# Reading a minibinder's interface with a flagellar export chaperone

Target, a flagellar export chaperone protein from Salinisphaera: MNEQQQDIVAGYAALLELNKKMIEIAVAGEWENLVEMKSEHLCQVETLMSIEYDVAVNDAFREAKRAVLIQIAATEQELRDRLQLRMDELSGAISQARSQRRVKKAYEKAAIC

Starting binder, a 73-residue minibinder: MKVKELVKLVKKIFKRGGEKDLDELLKKIKELKEALEKEKVGSELNFIKKIALNSLEILELLVEIIKEKKKKK

The site is a mostly helical face of the target, where nonpolar residues such as Trp31, Val35, Leu42, Leu69 and Leu83 lie among charged ones such as Lys38, Arg62, Glu76 and Arg80. The binder lays helix 3 along it, with helix 1 alongside. All structures and binding effects here are computed, not measured. Each step changes the best design so far, called the reference, and is compared with it.

## 1. Positions 3, 59 and 62

With Val3→Ile, Leu59→Glu and Leu62→Phe, predicted binding is greatly reduced. Binder residues 3 and 62 keep their partners, while Glu59 stays against target Lys38 and adds a hydrogen bond to Ser39. Elsewhere, contacts with target Leu69 and Met87 thin out. Partly burying a carboxylate or crowding in a ring could be costly, but the changes cannot be separated. The starting design remains the reference.

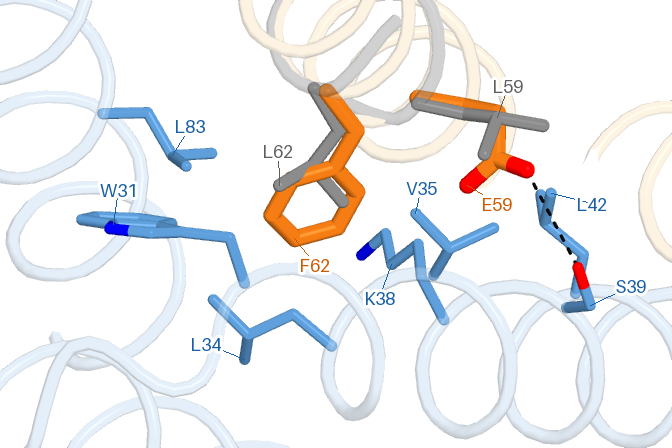
Leu62→Phe and Leu59→Glu near target Val35, Lys38, Ser39 and Leu83, with old side chains gray, new ones orange and target residues blue. Each close-up shows one of several predicted models, with close polar atoms joined by dashes; a bond that most other predictions lack is treated as absent in the text.

## 2. Positions 44 and 48

Glu44→Asp and Ile48→Val together are expected to help. Both shorten a helix 3 side chain. Asp44 keeps the salt bridge to target Arg62 and the backbone hydrogen bond to Lys65. Val48 stays on target Tyr12 and Met49, trading Val45 for Leu69. Binder Phe47 also gains target Ile70 and Ala73, so the smaller pair may let the helix settle more snugly. Both changes are carried forward.

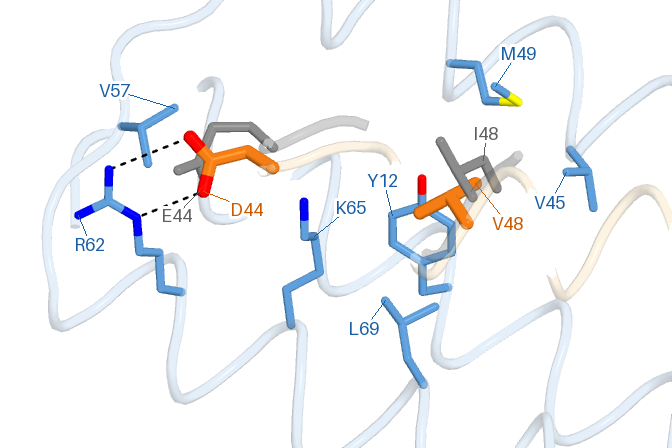
Ile48→Val and Glu44→Asp with target Tyr12, Met49, Arg62, Lys65 and Leu69.

## 3. Position 45

Leu45→Phe leaves predicted binding essentially unchanged. The ring keeps leucine's contact with target Glu52 and reaches Met49, while binder Asp44 loses touch with target Val57. There seems to be room for more bulk here, but little reward. Leu45 stays.

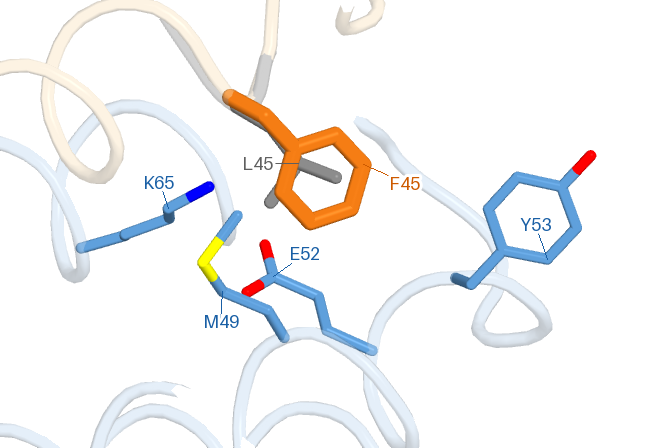
Leu45→Phe beside target Met49, Glu52, Tyr53 and Lys65.

## 4. Position 14

The Phe14→Met variant outperforms the reference in silico. On helix 1, methionine retains the ring's contacts with target Glu32 and Val35 and adds Glu36, although binder Ser55 slips off target Leu42. A flexible chain probably follows this partly acidic surface better than a rigid ring does. Met14 joins the reference.

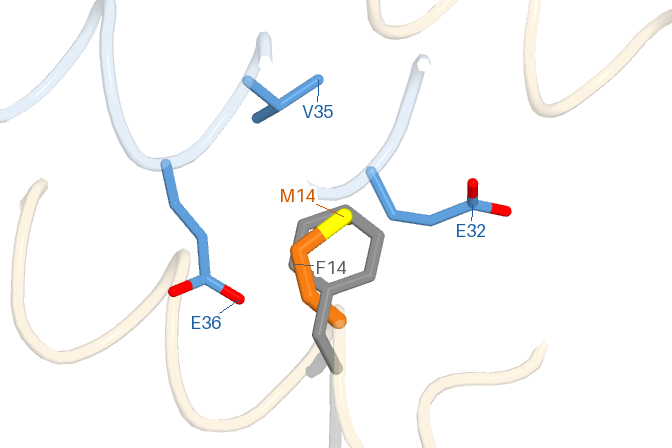
Phe14→Met against target Glu32, Val35 and Glu36.

## 5. Positions 3, 47 and 55

Combining Val3→Arg, Phe47→Met and Ser55→Asn gives what is expected to be a weaker binder. Arg3 forms a salt bridge with target Glu46 but gives up Leu42, and Met47 loses target Ala73. Asn55 keeps serine's hydrogen bond to target Lys38, swaps Glu76 for His41, and touches Leu42. The new polar links may not repay what is lost. None of the changes is kept.

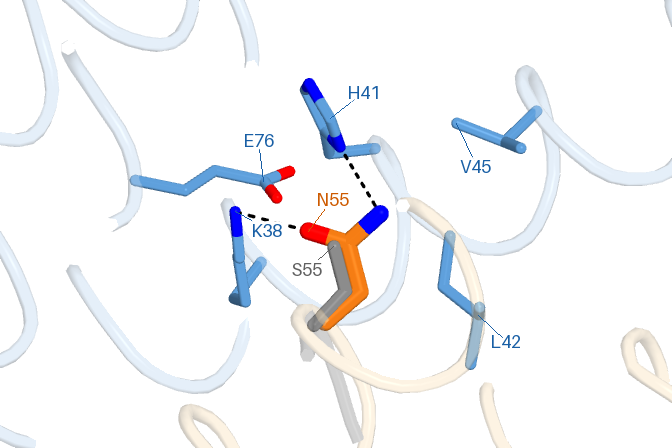
Ser55→Asn among target Lys38, His41, Leu42 and Glu76.

## 6. Position 45

Leu45→Phe, now alongside Met14, is predicted to bind about as well as the reference. The ring again adds target Met49 to the existing Glu52 contact. Touching more of the target evidently need not mean a better design, and leucine is retained.

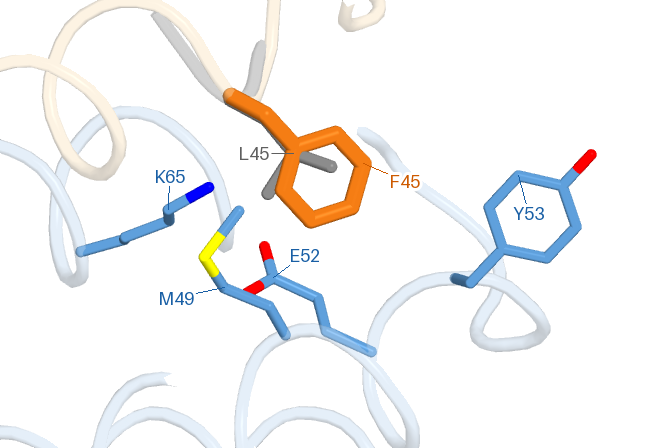
Leu45→Phe near target Met49 and Glu52.

## 7. Positions 57 and 69

After Glu57→Arg and Lys69→Leu, predicted binding is about the same. Position 57 exchanges a salt bridge with target Arg80 for a nearby like charge, which is normally unfavorable. Binder Leu69 keeps lysine's contact with target Trp31 and adds Leu90. The effects may cancel, or both may be small. The reference stands.

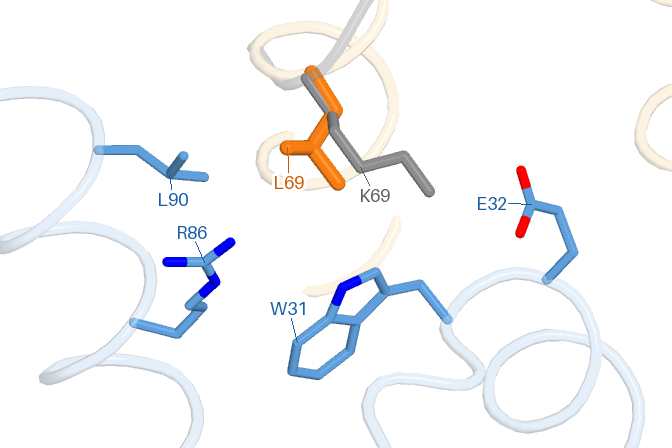
Lys69→Leu next to target Trp31 and Leu90.

## 8. Positions 47, 52 and 59

The trio Phe47→Leu, Ala52→Ile and Leu59→Lys is expected to hurt. The binder adopts a different pose, with Leu47 meeting target Ile72 in place of Ile70. Ile52, despite its bulk, only grazes target Leu42. Lys59 loses leucine's packing against target Lys38 and scarcely reaches Val35. Repulsion between the lysines is plausible, but the shifted pose makes blame hard to assign. All three are dropped.

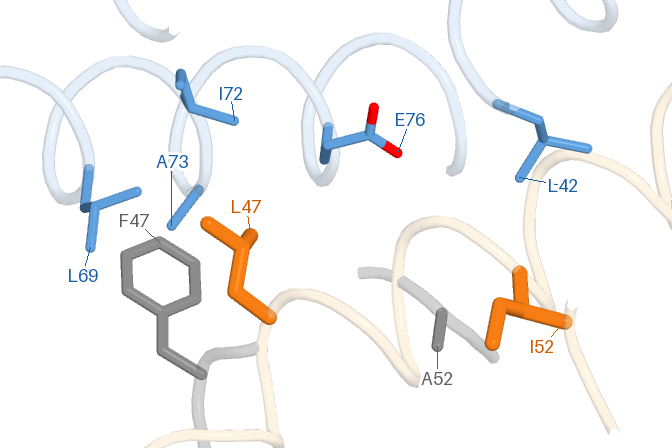
Phe47→Leu and Ala52→Ile near target Leu42, Leu69, Ile72 and Ala73, with the old binder overlaid on the new pose.

## 9. Positions 11, 51 and 68

A design carrying Lys11→Met, Ile51→Leu and Glu68→Arg underperforms in silico. Met11 touches target Glu36 but cannot keep lysine's salt bridge to Glu40. Leu51 leaves target Leu69 for Val45 and Glu76, and Arg68 adds a hydrogen bond to target Ser91. Binder Val7 and Val10 also lose contacts, so a loosened helix 1 may be part of the cost. The reference is unchanged.

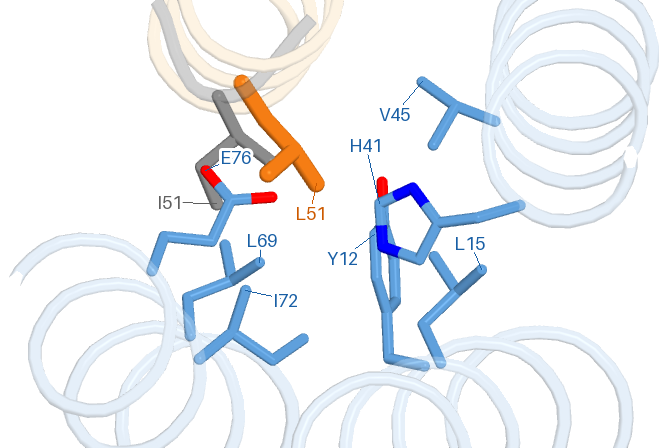
Ile51→Leu among target Val45, Leu69, Ile72 and Glu76.

## 10. Positions 4 and 57

Lys4→Arg with Glu57→Asp makes no real difference to predicted binding. Arg4 rests on target Cys43, which lysine hardly reached, and Asp57 preserves the salt bridge to target Arg80 while packing against it. Both swaps conserve charge, which may explain the tolerance. Neither is adopted.

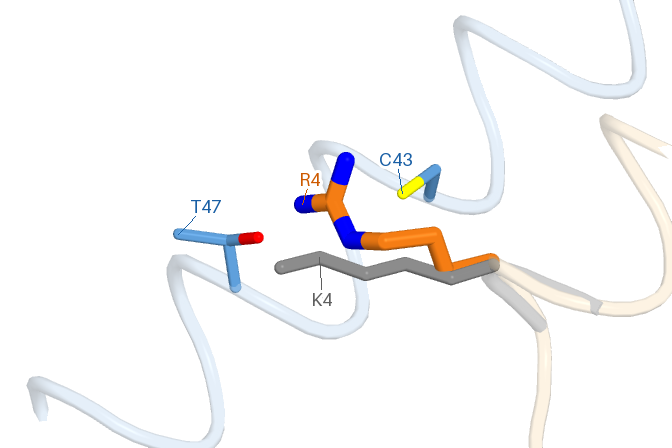
Lys4→Arg beside target Cys43 and Thr47.

## 11. Position 65

Ile65→Leu performs on a par with the reference in silico. Leucine covers the same target Trp31, Leu83 and Met87 and adds Arg86, while binder Lys69 loses Trp31. This hydrophobic patch appears to accept either isomer, and Ile65 remains.

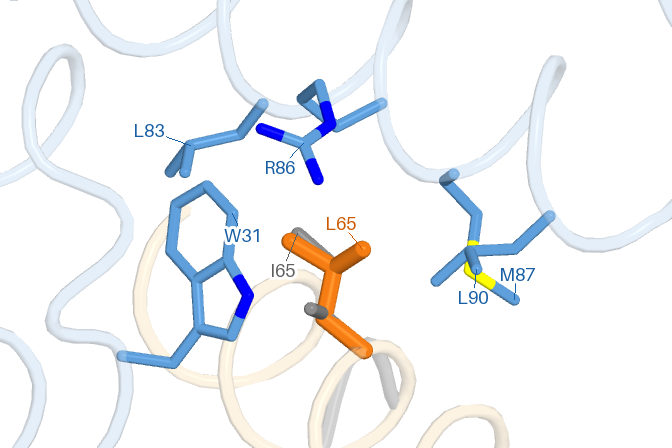
Ile65→Leu with target Trp31, Leu83, Arg86 and Met87.

## 12. Positions 7, 62 and 68

With Val7→Thr, Leu62→Phe and Glu68→Tyr, the design is predicted to bind worse. Thr7 replaces packing on target Ser39 and Glu40 with a hydrogen bond to the Ser39 backbone. Phe62 reaches further, adding target Trp31 and Lys38, but Tyr68 comes away from target Met87 and Leu90. Binder Ile65 also loses target Leu83. The rings may disturb the fit at this end of helix 3, and the set is discarded.

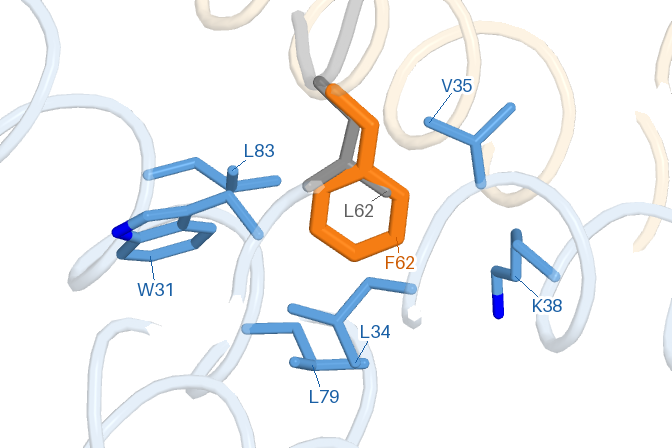
Leu62→Phe amid target Trp31, Leu34, Val35, Lys38 and Leu83.

## 13. Positions 47, 54 and 59

With Phe47→Leu, Asn54→Ile and Leu59→Ile, predicted binding is improved. Leu47 keeps only target Leu69, but binder Ile51 gains target Ala73 and Glu76. Ile54 lies against Glu76, which asparagine merely brushed. Ile59 stays on target Lys38 and trades Val35 for Ser39 and Leu42.

Closer nonpolar packing along the middle of helix 3 is a reasonable explanation, since even charged target residues offer carbon atoms to pack against. Leu47 also appeared in step 8, so no single change can claim the credit. All three enter the reference.

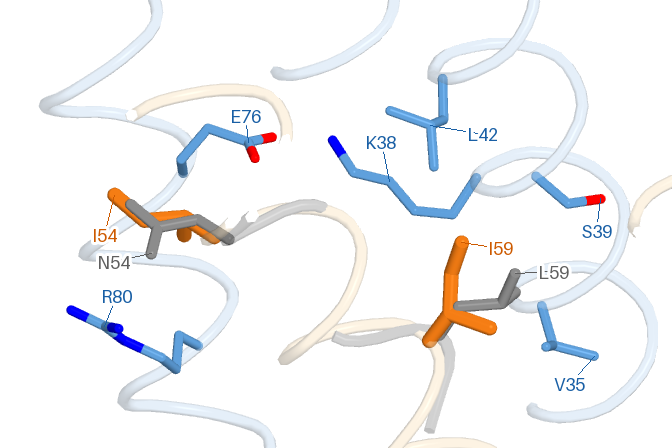
Leu59→Ile and Asn54→Ile with target Lys38, Ser39, Leu42 and Glu76.

## 14. Positions 49, 62 and 68

Lys49→Tyr, Leu62→Val and Glu68→Gln yield a design expected to be a weaker binder. Tyr49 makes fuller contact with target Met49, and Val62 keeps leucine's partners while adding target Trp31. However, Gln68 loses target Leu90, binder Asp44 loses its backbone hydrogen bond to target Lys65, and Ile59 leaves target Leu42. These scattered losses suggest a poorer fit along helix 3. The reference holds.

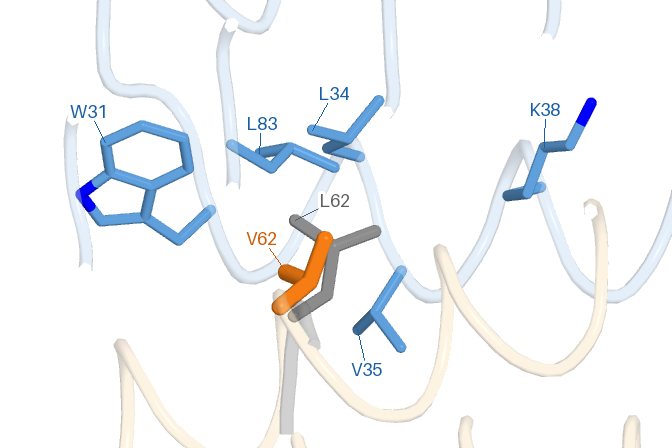
Leu62→Val near target Trp31, Leu34, Val35 and Leu83.

## 15. Position 61

For Leu61→Ile, predicted binding is effectively unchanged. Isoleucine keeps target Leu83 and Gln84 and adds Arg80, while contacts with target Glu36, Leu42 and Leu90 are lost elsewhere. Either branching pattern seems acceptable, and Leu61 is kept.

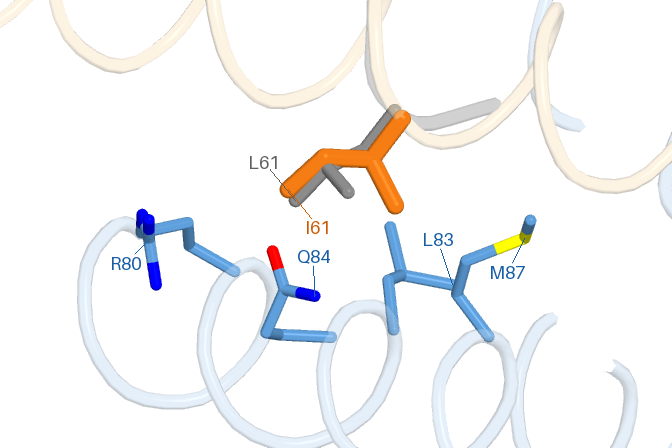
Ile61, from Leu61→Ile, beside target Arg80, Leu83 and Gln84.

## 16. Position 59

Ile59→Phe is expected to hurt badly. The ring still meets target Lys38 and Leu42, exchanging Ser39 for Val35. Yet binder Val7 loses target Glu40, and binder Val10 and Lys11 lose target Glu36. Since this is the only change, a likely reading is that the ring is too bulky here and pushes helix 1 away from the target. Ile59 stays.

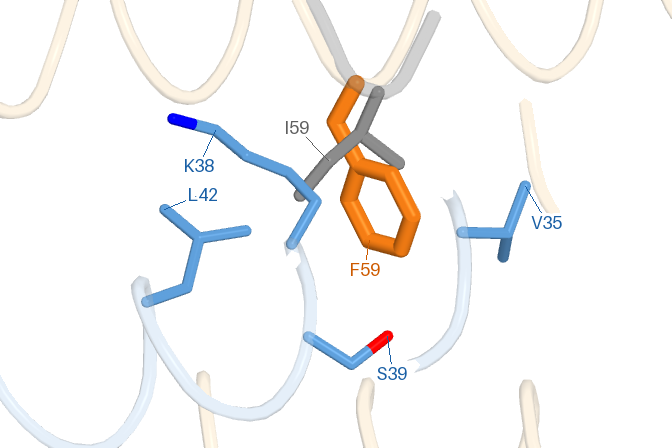
Ile59→Phe among target Val35, Lys38, Ser39 and Leu42.

## 17. Positions 51 and 56

The pair Ile51→Ser and Leu56→Trp underperforms by a wide margin in silico. Ser51 forms a hydrogen bond to target Glu76 but gives up isoleucine's packing there and on Leu69, Ile72 and Ala73. Trp56 touches only target Leu42, as leucine did, while binder Val3 loses Leu42 and Cys43. An emptied hydrophobic patch and a crowded helix 1 could both contribute. Neither change is kept.

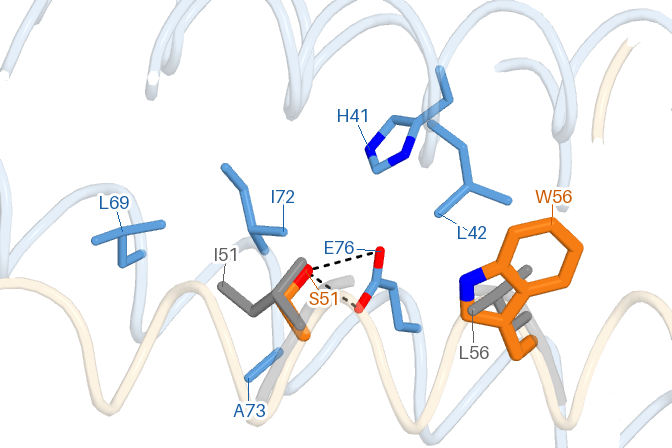
Ile51→Ser and Leu56→Trp with target Leu42, Leu69, Ile72, Ala73 and Glu76.

## The resulting design

The best design is the reference from step 13, carrying Phe14→Met, Glu44→Asp, Phe47→Leu, Ile48→Val, Asn54→Ile and Leu59→Ile. It is predicted to bind far better than the start, and its interface is modelled with confidence.

Final binder: MKVKELVKLVKKIMKRGGEKDLDELLKKIKELKEALEKEKVGSDLNLVKKIALISLEIIELLVEIIKEKKKKK

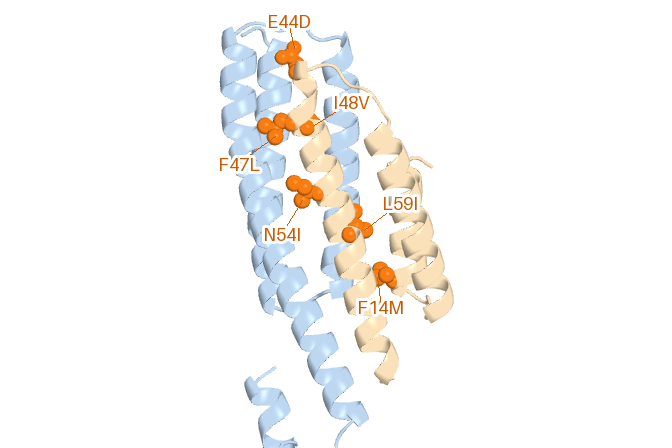
The whole final complex, with the target pale blue, the binder pale orange and side chains that differ from the start as orange spheres.

## What this target wants from a binder

The predictions favor a stripe of moderately sized aliphatic side chains along helix 3. Binder Leu47, Val48 and Ile51 gather around target Leu69. Ile54, Leu56, Ile58 and Ile59 cover the middle, around target Lys38, Leu42 and Glu76. Leu61, Leu62, Ile65 and Ile66 meet the patch formed by target Trp31, Val35 and Leu83. On helix 1, the modelled interface uses small valines at 3, 7 and 10, and prefers methionine to phenylalanine at 14.

Salt bridges flank this packing: binder Asp44 with target Arg62, Lys11 with target Glu40, and Glu57 with target Arg80, though the last may be dispensable. Binder positions 45, 61 and 65 tolerate the hydrophobic swaps tried, without predicted gain.

The clearest thing to avoid is phenylalanine at binder position 59. Charge at 59, replacing Ile51, Leu62 or Glu68, and tryptophan at 56 also accompany weaker predicted binding, though always alongside other changes. Overall, the predictions favor snug nonpolar packing that keeps both helices on the target over extra bulk or a new hydrogen bond made at its expense.